Scientist: An arginine on our target, the Streptococcus crossover junction endodeoxyribonuclease RuvC, is hydrogen-bonded by two residues of the starting nanobody. Numbering runs sequentially along each chain, not by an antibody scheme.

The target is: MSNLVLSLDISTSGTGWALFKGSDLIQSGVLKHKSKSYFERGRYMASQLGLIQSRALKKYDCYFSTIAVEKNSVMEPNQQSMLKIGIVTGIILGRLIADNVVFINVSTWRKHWKFSYKDRSKKAMK

The starting binder is: EVQLVESGGGVVQPGGSLRLSCVASRIPVSNNWMAWYRQTPGNQRDWLATIMLGDQTDYADSVKGRFTVSRDNAKNTVYLQMNSLRPEDTALYYCRDLRYGYWGQGTLVTVSS

Modelled complex:
Amino acid sequence: MSNLVLSLDISTSGTGWALFKGSDLIQSGVLKHKSKSYFERGRYMASQLGLIQSRALKKYDCYFSTIAVEKNSVMEPNQQSMLKIGIVTGIILGRLIADNVVFINVSTWRKHWKFSYKDRSKKAMK
Amino acid sequence: EVQLVESGGGVVQPGGSLRLSCVASRIPVSNNWMAWYRQTPGNQRDWLATIMLGDQTDYADSVKGRFTVSRDNAKNTVYLQMNSLRPEDTALYYCRDLRYGYWGQGTLVTVSS
């Protein structure tokens, strides 16, 4: 029986997300919020992702095995940006449910959540 | 073994209230999402309400405003407060753990004059 995977591309300004059942992309989108506070934006995104998980669980009668989070490979030494992304990531992941949380490098991760990389399957990249 | 045990079902008049309880064993309700479903004979189980981490809740349209899900982490218990009950709320009510999908045995609610 295939399980659900939620893929996330988290930033302080928005979060791209993609929902998979097995190897099949079911749904994707982008979450944004207009608050000036990155903390408030994080709480909003966490709440909306929670609802996305809840709706998927009731629709498909299965569970989330994995949340896959794109690592933000910040090559520039902007520690403030790294700290804010870390805080937002913590807010989001603290509200979500899965057996595993994995952090994936961009170079090994095909960006399914934005449909700009929609012609690629990511099943083998787990 | 994980066990979910529902209780609090019974017979109530239309417009009445009941509070259902779901006591969990061997899994904490506090680090989990918990949900309530109901089932009438010959039908699939219908989702009613979910309580998520951080106590965020979501409800089916049919019960929104009448039912409230909550939990008491110290008692490892999830509740469903049912108000303004109607005859169509008559069903077997189930608690479910959404991390792994375990079900309770159900508790019967009958709403009749």
């Amino acid at each position: 029986m295939s399980n659900l995977v939620l893929s996330l591309d988290i930033s302080t300004s928005g979060t791209g997300w993609a929902l998979f059942k097995g190897s099949d992309l079911i749904q994707s989108g982008v979450l944004k919020h207009k608050s000036k506070s990155y903390f408030e934006r994080g709480r909003y995104m966490a709440s909306q992702l929670g609802l996305i998980q809840s709706r998927a669980l009731k629709k498909y009668d299965c569970y989330f095995s994995t949340i896959a989070v794109e690592k933000n490979s910040v090559m520039e030494p902007n520690q403030q940006s790294m700290l804010k992304i870390g805080i937002v990531t913590g807010i989001i992941l603290g509200r979500l449910i899965a057996d595993n949380v994995v952090f994936i490098n961009v170079s090994t991760w095909r960006k399914h959540w934005k449909f700009s990389y929609k012609d690629r399957s990511k099943k083998a990249m787990k | 073994e994980v066990q979910l045990v529902e209780s609090g079902g019974g017979v109530v008049q239309p417009g009445g209230s009941l509070r259902l309880s779901c006591v969990a064993s061997r899994i904490p309700v506090s680090n989990n999402w918990m949900a309530w479903y109901r089932q009438t004979p010959g039908n699939q189980r219908d989702w009613l309400a979910t309580i998520m981490l951080g106590d965020q809740t979501d409800y089916a349209d049919s019960v929104k405003g009448r039912f409230t899900v909550s939990r008491d982490n110290a008692k490892n218990t999830v509740y469903l407060q049912m108000n303004s009950l109607r005859p169509e709320d008559t069903a077997l009510y189930y608690c479910r753990d959404l991390r792994y999908g375990y079900w309770g045995q159900g508790t019967l609610v009958t709403v009749s004059s």

Colleague: Every structure and binding outcome here is predicted rather than measured.

Scientist: The first change is p.Gln56Ile, in the binder's CDR2 loop. Gln56 hydrogen-bonds to target Ser47 and that arginine, Arg95. Does the variant outperform the start at binding?

Colleague: No, it is predicted to underperform, with no reliable docking arrangement. Isoleucine's side chain cannot hydrogen-bond, which probably matters. The start remains the incumbent, the design each change is made on.

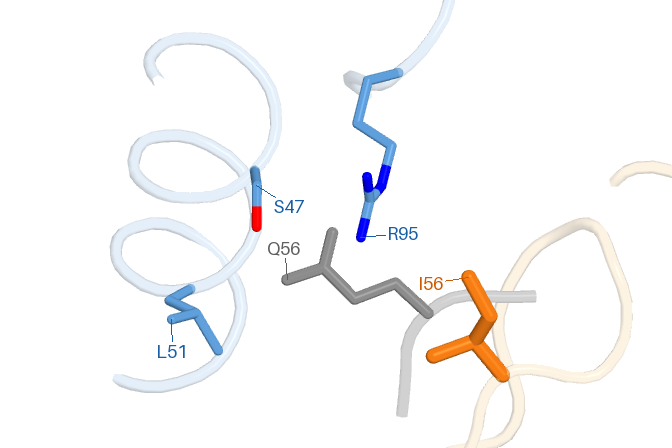
The change p.Gln56Ile, with the old side chain gray, the new one orange, and target Ser47, Leu51 and Arg95 blue. The close-ups each come from a single predicted structure, whose polar contacts are dashed; the description keeps to bonds found in a majority of the models.

Scientist: In CDR3, binder Leu98 rests against target Leu57. Is p.Leu98Phe tolerated without loss of affinity?

Colleague: No, predicted affinity falls. The binder's placement becomes uncertain, so contacts cannot tell us why.

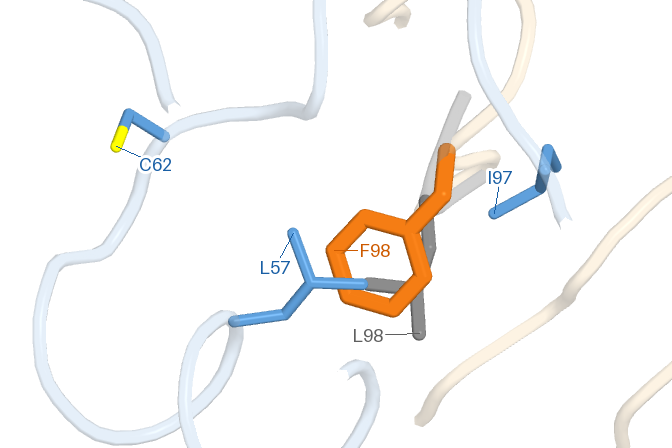
The change p.Leu98Phe beside target Leu57, Cys62 and Ile97.

Scientist: Binder Asp58 touches target Leu51, while binder Arg99 meets target Ile97 and hydrogen-bonds to the Ala98 backbone. Tell me whether p.Asp58Met with p.Arg99Val gains or loses affinity.

Colleague: It loses predicted affinity, and no convincing complex emerges. Replacing two charged residues with hydrophobic ones may sacrifice polar contacts, but neither change can be blamed individually.

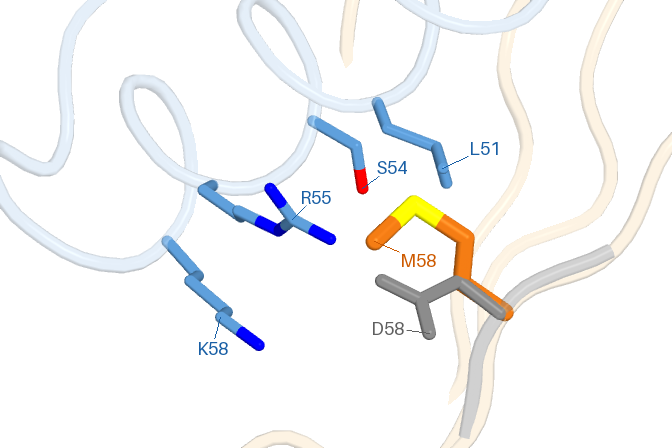
The change p.Asp58Met, superimposed on the earlier design's pose, with target Leu51, Ser54, Arg55 and Lys58.

Scientist: Binder Gly54 only grazes target Arg95. Say whether p.Gly54Glu raises binding.

Colleague: It doesn't; it lowers predicted binding and leaves the docking unresolved. An acid near arginine looks attractive, but this loop may need glycine's small size or backbone freedom.

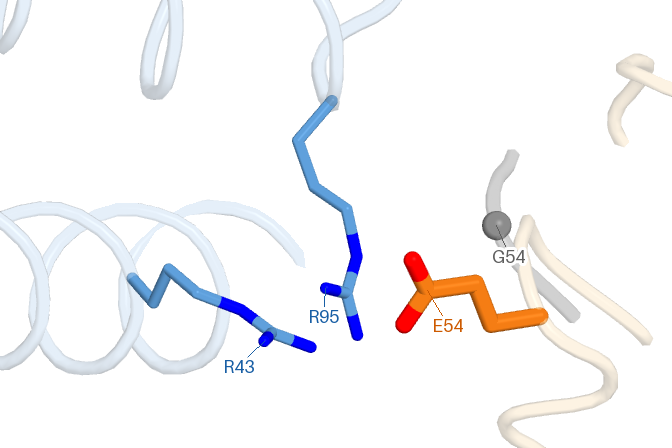
The change p.Gly54Glu near target Arg43 and Arg95.

Scientist: In CDR1, binder Trp33 lies against target Gly50, Gln53, Ser54, Leu57 and Ile97. Binder Leu53 leans on target Arg95 and hydrogen-bonds to it through its own backbone. Is binding preserved, improved, or reduced following p.Trp33Tyr with p.Leu53Gln?

Colleague: Greatly improved in the prediction, making this the incumbent. Tyr33 still covers target Gln53, Ser54 and Ile97, and adds hydrogen bonds to target Gln53 and the Arg95 backbone. The binder's Gln53 keeps leucine's contacts and bonds to the target's Gly94 backbone, while binder Met52 now reaches target Leu51. Satisfying exposed backbone groups plausibly explains the gain, though the two changes' shares are unknown.

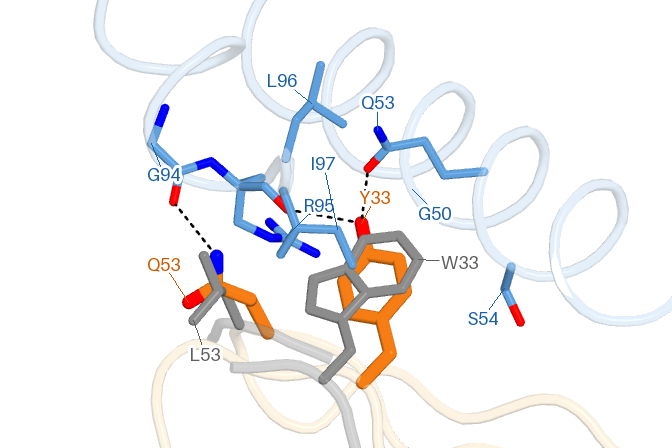
The changes p.Trp33Tyr and p.Leu53Gln with target Gln53, Ser54, Gly94, Arg95 and Ile97.

Scientist: Binder Met52, in CDR2, sits on target Gly50, Leu51 and Ser54. For p.Met52Leu: keep or toss, binding-wise?

Colleague: Keep; modelled binding improves, and Leu52 joins the incumbent. It touches the same residues, so contacts alone don't explain this. Perhaps the less flexible leucine settles onto the helix more readily.

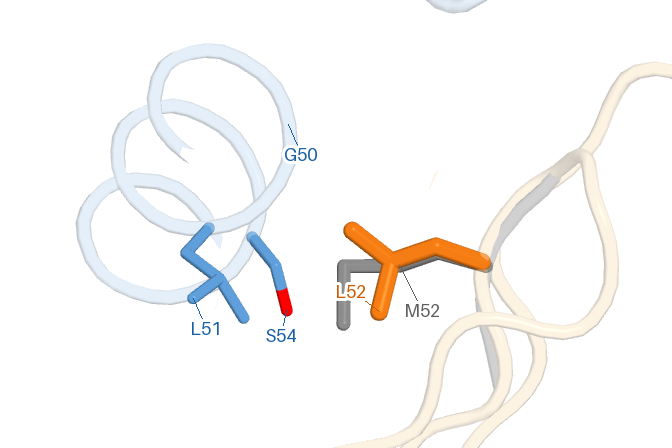
The change p.Met52Leu against target Gly50, Leu51 and Ser54.

Scientist: Binder Gln56 still hydrogen-bonds to target Ser47 and Arg95, and also touches Leu51. Does the p.Gln56Ala variant outperform the incumbent?

Colleague: No, it is expected to underperform badly. Ala56 retains only a faint contact with Ser47. Like isoleucine, it lacks the amide, suggesting that those hydrogen bonds matter.

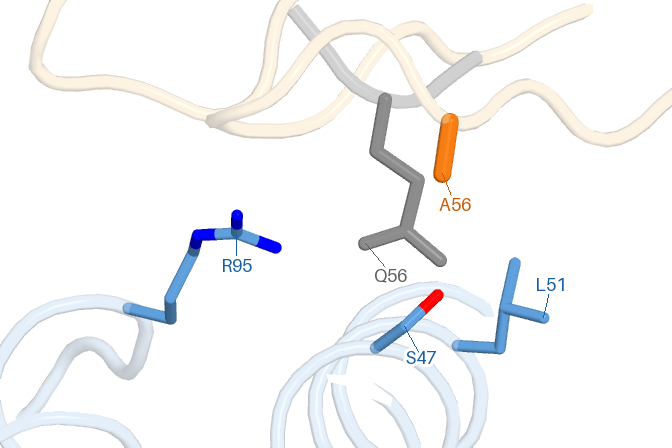
The change p.Gln56Ala with target Ser47, Leu51 and Arg95.

Scientist: This round pairs p.Gln56Glu, at that same link between target Ser47 and Arg95, with p.Leu98Tyr, where leucine meets target Leu57. Is the pair tolerated without loss of affinity?

Colleague: Yes, with computed affinity about unchanged, so the incumbent stays. Glu56 forms a salt bridge with Arg95 and still bonds to Ser47, but loses the Ser47 backbone bond and the Leu51 contact. Tyr98 reaches target Lys58 as well as Leu57. Elsewhere, binder Leu52 leaves target Ser54, and binder Asp58 leaves target Leu51. Gains and losses may cancel.

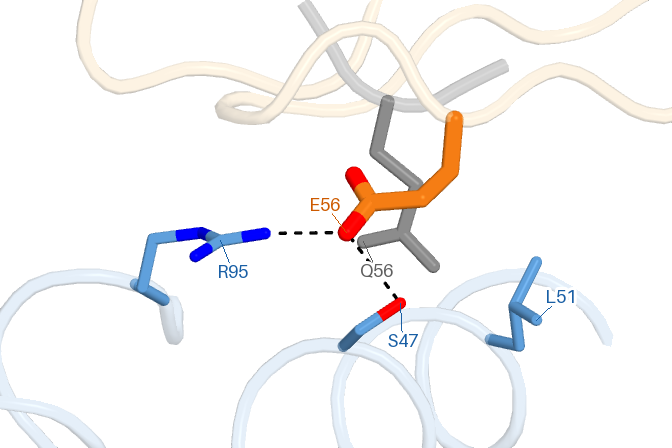
The change p.Gln56Glu with target Ser47, Leu51 and Arg95.

Scientist: Binder Asn31 just brushes target Ile97, while binder Tyr33 bonds to target Gln53 and the Arg95 backbone. Tell me whether p.Asn31Ile with p.Tyr33Phe gains or loses affinity.

Colleague: It loses modelled affinity. Ile31 remains peripheral. Phe33 covers target Gly50, Gln53, Ser54 and Ile97 without hydrogen bonds, and binder Gln53 loses a bond to the Arg95 backbone. The missing hydroxyl is a plausible cause, but this pair doesn't isolate it.

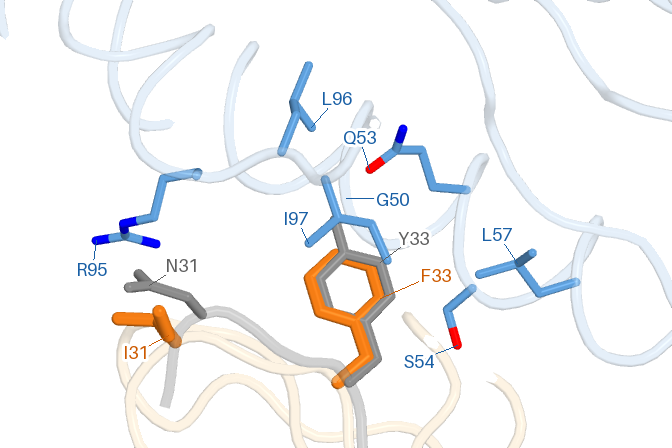
The changes p.Tyr33Phe and p.Asn31Ile with target Gly50, Gln53, Ser54, Arg95 and Ile97.

Scientist: The incumbent's Leu98 still contacts target Leu57. Say whether p.Leu98Tyr alone raises binding.

Colleague: It does in the prediction, and Tyr98 enters the incumbent. It spans target Ser54, Leu57 and Lys58, and that broader coverage probably helps, suggesting that Glu56 offset its benefit earlier. Phenylalanine fared worse here in the starting design, so the hydroxyl or the intervening changes may matter too.

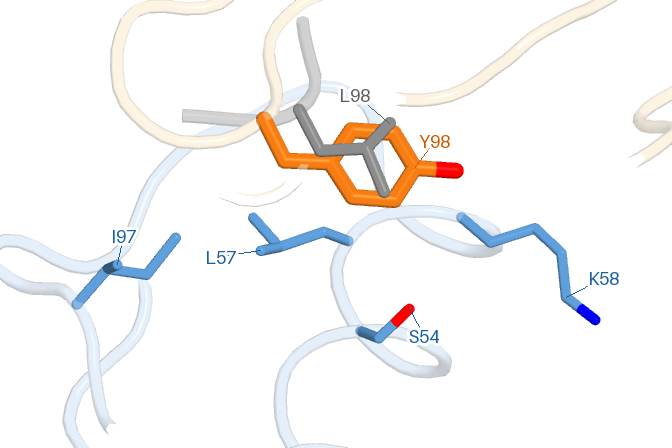
The change p.Leu98Tyr beside target Ser54, Leu57, Lys58 and Ile97.

Scientist: Is binding preserved, improved, or reduced following p.Tyr98Thr, which replaces that ring over target Ser54, Leu57 and Lys58?

Colleague: Sharply reduced, as modelled. Thr98 scarcely reaches Leu57, and binder Gln53 no longer nestles against target Arg95. Threonine seems too short, despite its hydroxyl.

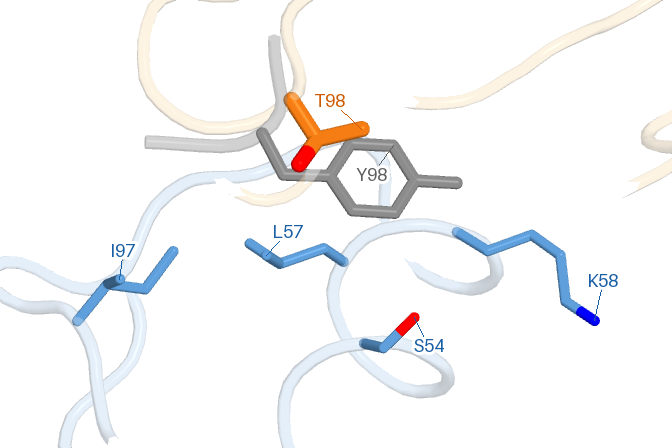
The change p.Tyr98Thr beside target Ser54, Leu57, Lys58 and Ile97.

Scientist: Binder Leu52 covers target Gly50, Leu51 and Ser54, and binder Arg99 rests on target Ile97. For p.Leu52Ser with p.Arg99Ser: keep or toss?

Colleague: Toss; predicted binding worsens greatly, and the binder cannot be placed reliably. Small polar serines probably give up nonpolar contact, though either change could dominate.

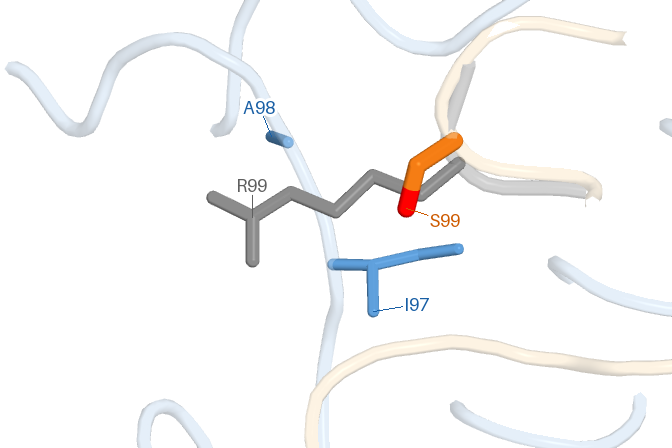
The change p.Arg99Ser, superimposed on the earlier design's pose, with target Ile97 and Ala98.

Scientist: Binder Asn31 makes only glancing contact with target Ile97. Does p.Asn31Ile alone outperform the incumbent?

Colleague: No, it is predicted to underperform. Ile31 hardly meets Ile97 either, and binder Arg99 even gains a salt bridge to target Asp99, so contacts don't explain the decline. The earlier loss with Phe33 therefore cannot be pinned on the hydroxyl.

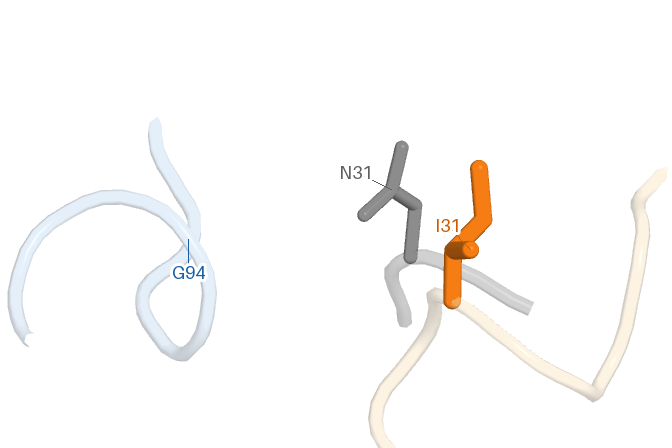
The change p.Asn31Ile with target Gly94.

Scientist: Binder Tyr33 bonds to target Gln53 and the Arg95 backbone, and binder Gln53 to the target's Gly94 and Arg95 backbones. Is p.Tyr33His with p.Gln53Ser tolerated without loss of affinity?

Colleague: No, much predicted affinity is lost. His33 keeps target Gln53 and Ile97 as partners but misses Arg95, while Ser53 only skims Gly94 and Arg95. Binder Leu52 loses target Ser54, and binder Gln56 loosens its hold on target Ser47. The shorter side chains probably cannot reach the target backbone, unsettling their neighbours.

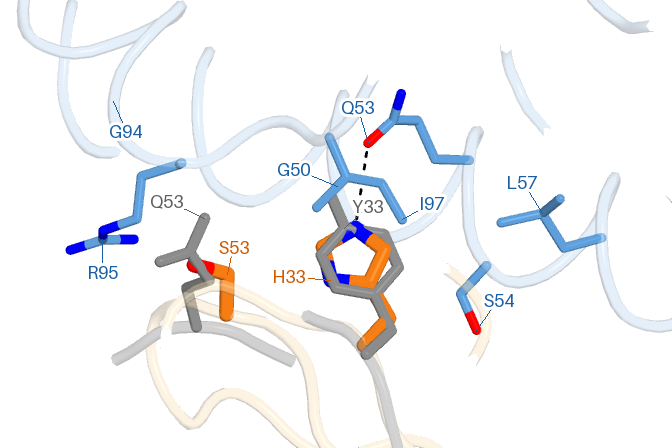
The changes p.Tyr33His and p.Gln53Ser with target Gln53, Ser54, Gly94, Arg95 and Ile97.

Scientist: Tell me whether p.Tyr33Leu with p.Gln53Asp, replacing those same partners of the target's Gly94 and Arg95 backbones, gains or loses affinity.

Colleague: It loses computed affinity heavily, with no trustworthy complex to inspect. Neither leucine nor charged aspartate offers a side-chain donor for backbone carbonyls, a likely problem, though their effects aren't separated.

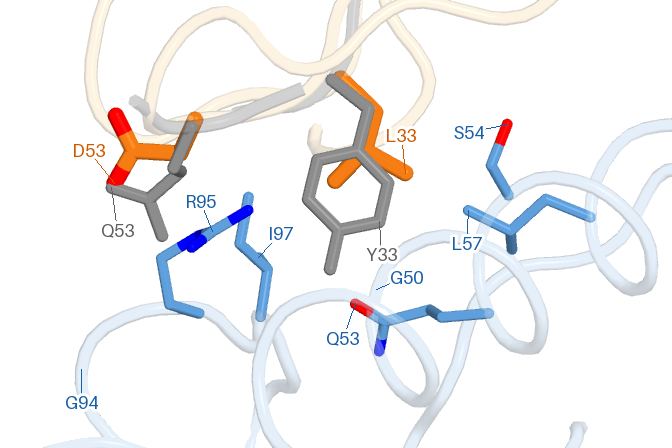
The changes p.Tyr33Leu and p.Gln53Asp with target Gln53, Ser54, Gly94, Arg95 and Ile97.

Scientist: Besides its hydrogen bonds, binder Tyr33 lies over target Gln53, Ser54 and Ile97. Say whether p.Tyr33Asn raises binding.

Colleague: It doesn't; it lowers predicted binding steeply, and the docking becomes uncertain. This single change shows that position 33 matters in itself. Polarity apparently cannot replace the ring's surface and reach.

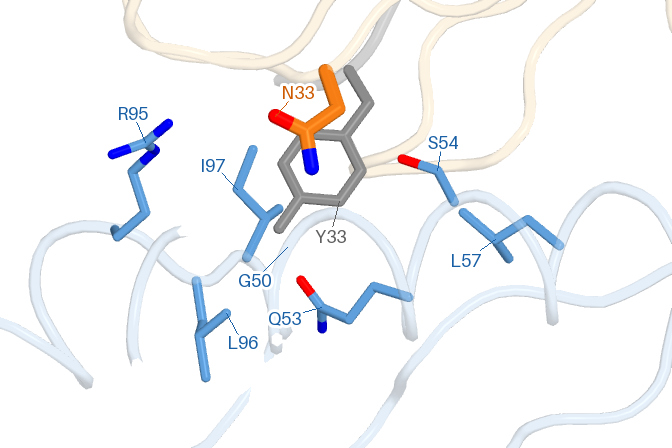
The change p.Tyr33Asn with target Gln53, Ser54, Arg95 and Ile97.

Scientist: Which design is best overall?

Colleague: The one carrying p.Trp33Tyr, p.Met52Leu, p.Leu53Gln and p.Leu98Tyr. It is predicted to bind far better than the start, with a confidently modelled interface.

Its sequence is: EVQLVESGGGVVQPGGSLRLSCVASRIPVSNNYMAWYRQTPGNQRDWLATILQGDQTDYADSVKGRFTVSRDNAKNTVYLQMNSLRPEDTALYYCRDYRYGYWGQGTLVTVSS

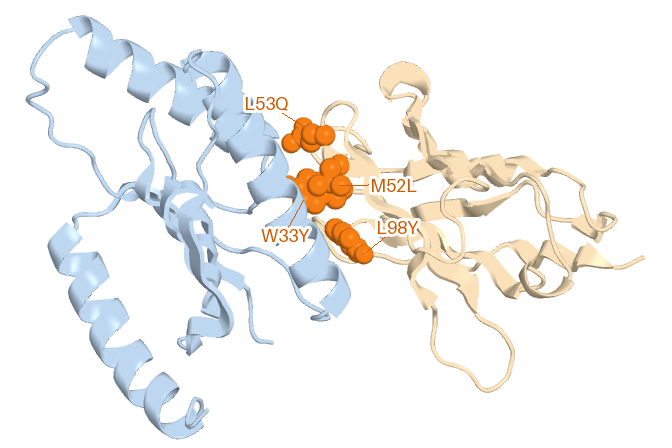
The final complex, with the target pale blue, the binder pale orange, and side chains differing from the start as orange spheres.

Scientist: So what does this target want from a binder?

Colleague: The predictions favor long, neutral hydrogen-bonding side chains around target Arg95: binder Tyr33 and Gln53 reaching its backbone, and Gln56 linking it to target Ser47. Along the target helix from Gly50 to Lys58, they favor leucine at binder position 52 and tyrosine at 98.

In support, binder Trp47 and Arg99 rest on target Lys58 and Ile97, and binder Asp58 and Arg96 form salt bridges with target Arg55 and Asp61, although none is tested alone. The predictions disfavor isoleucine at binder position 31 or 56, glutamate at 54, and especially small side chains at 33, 56 or 98.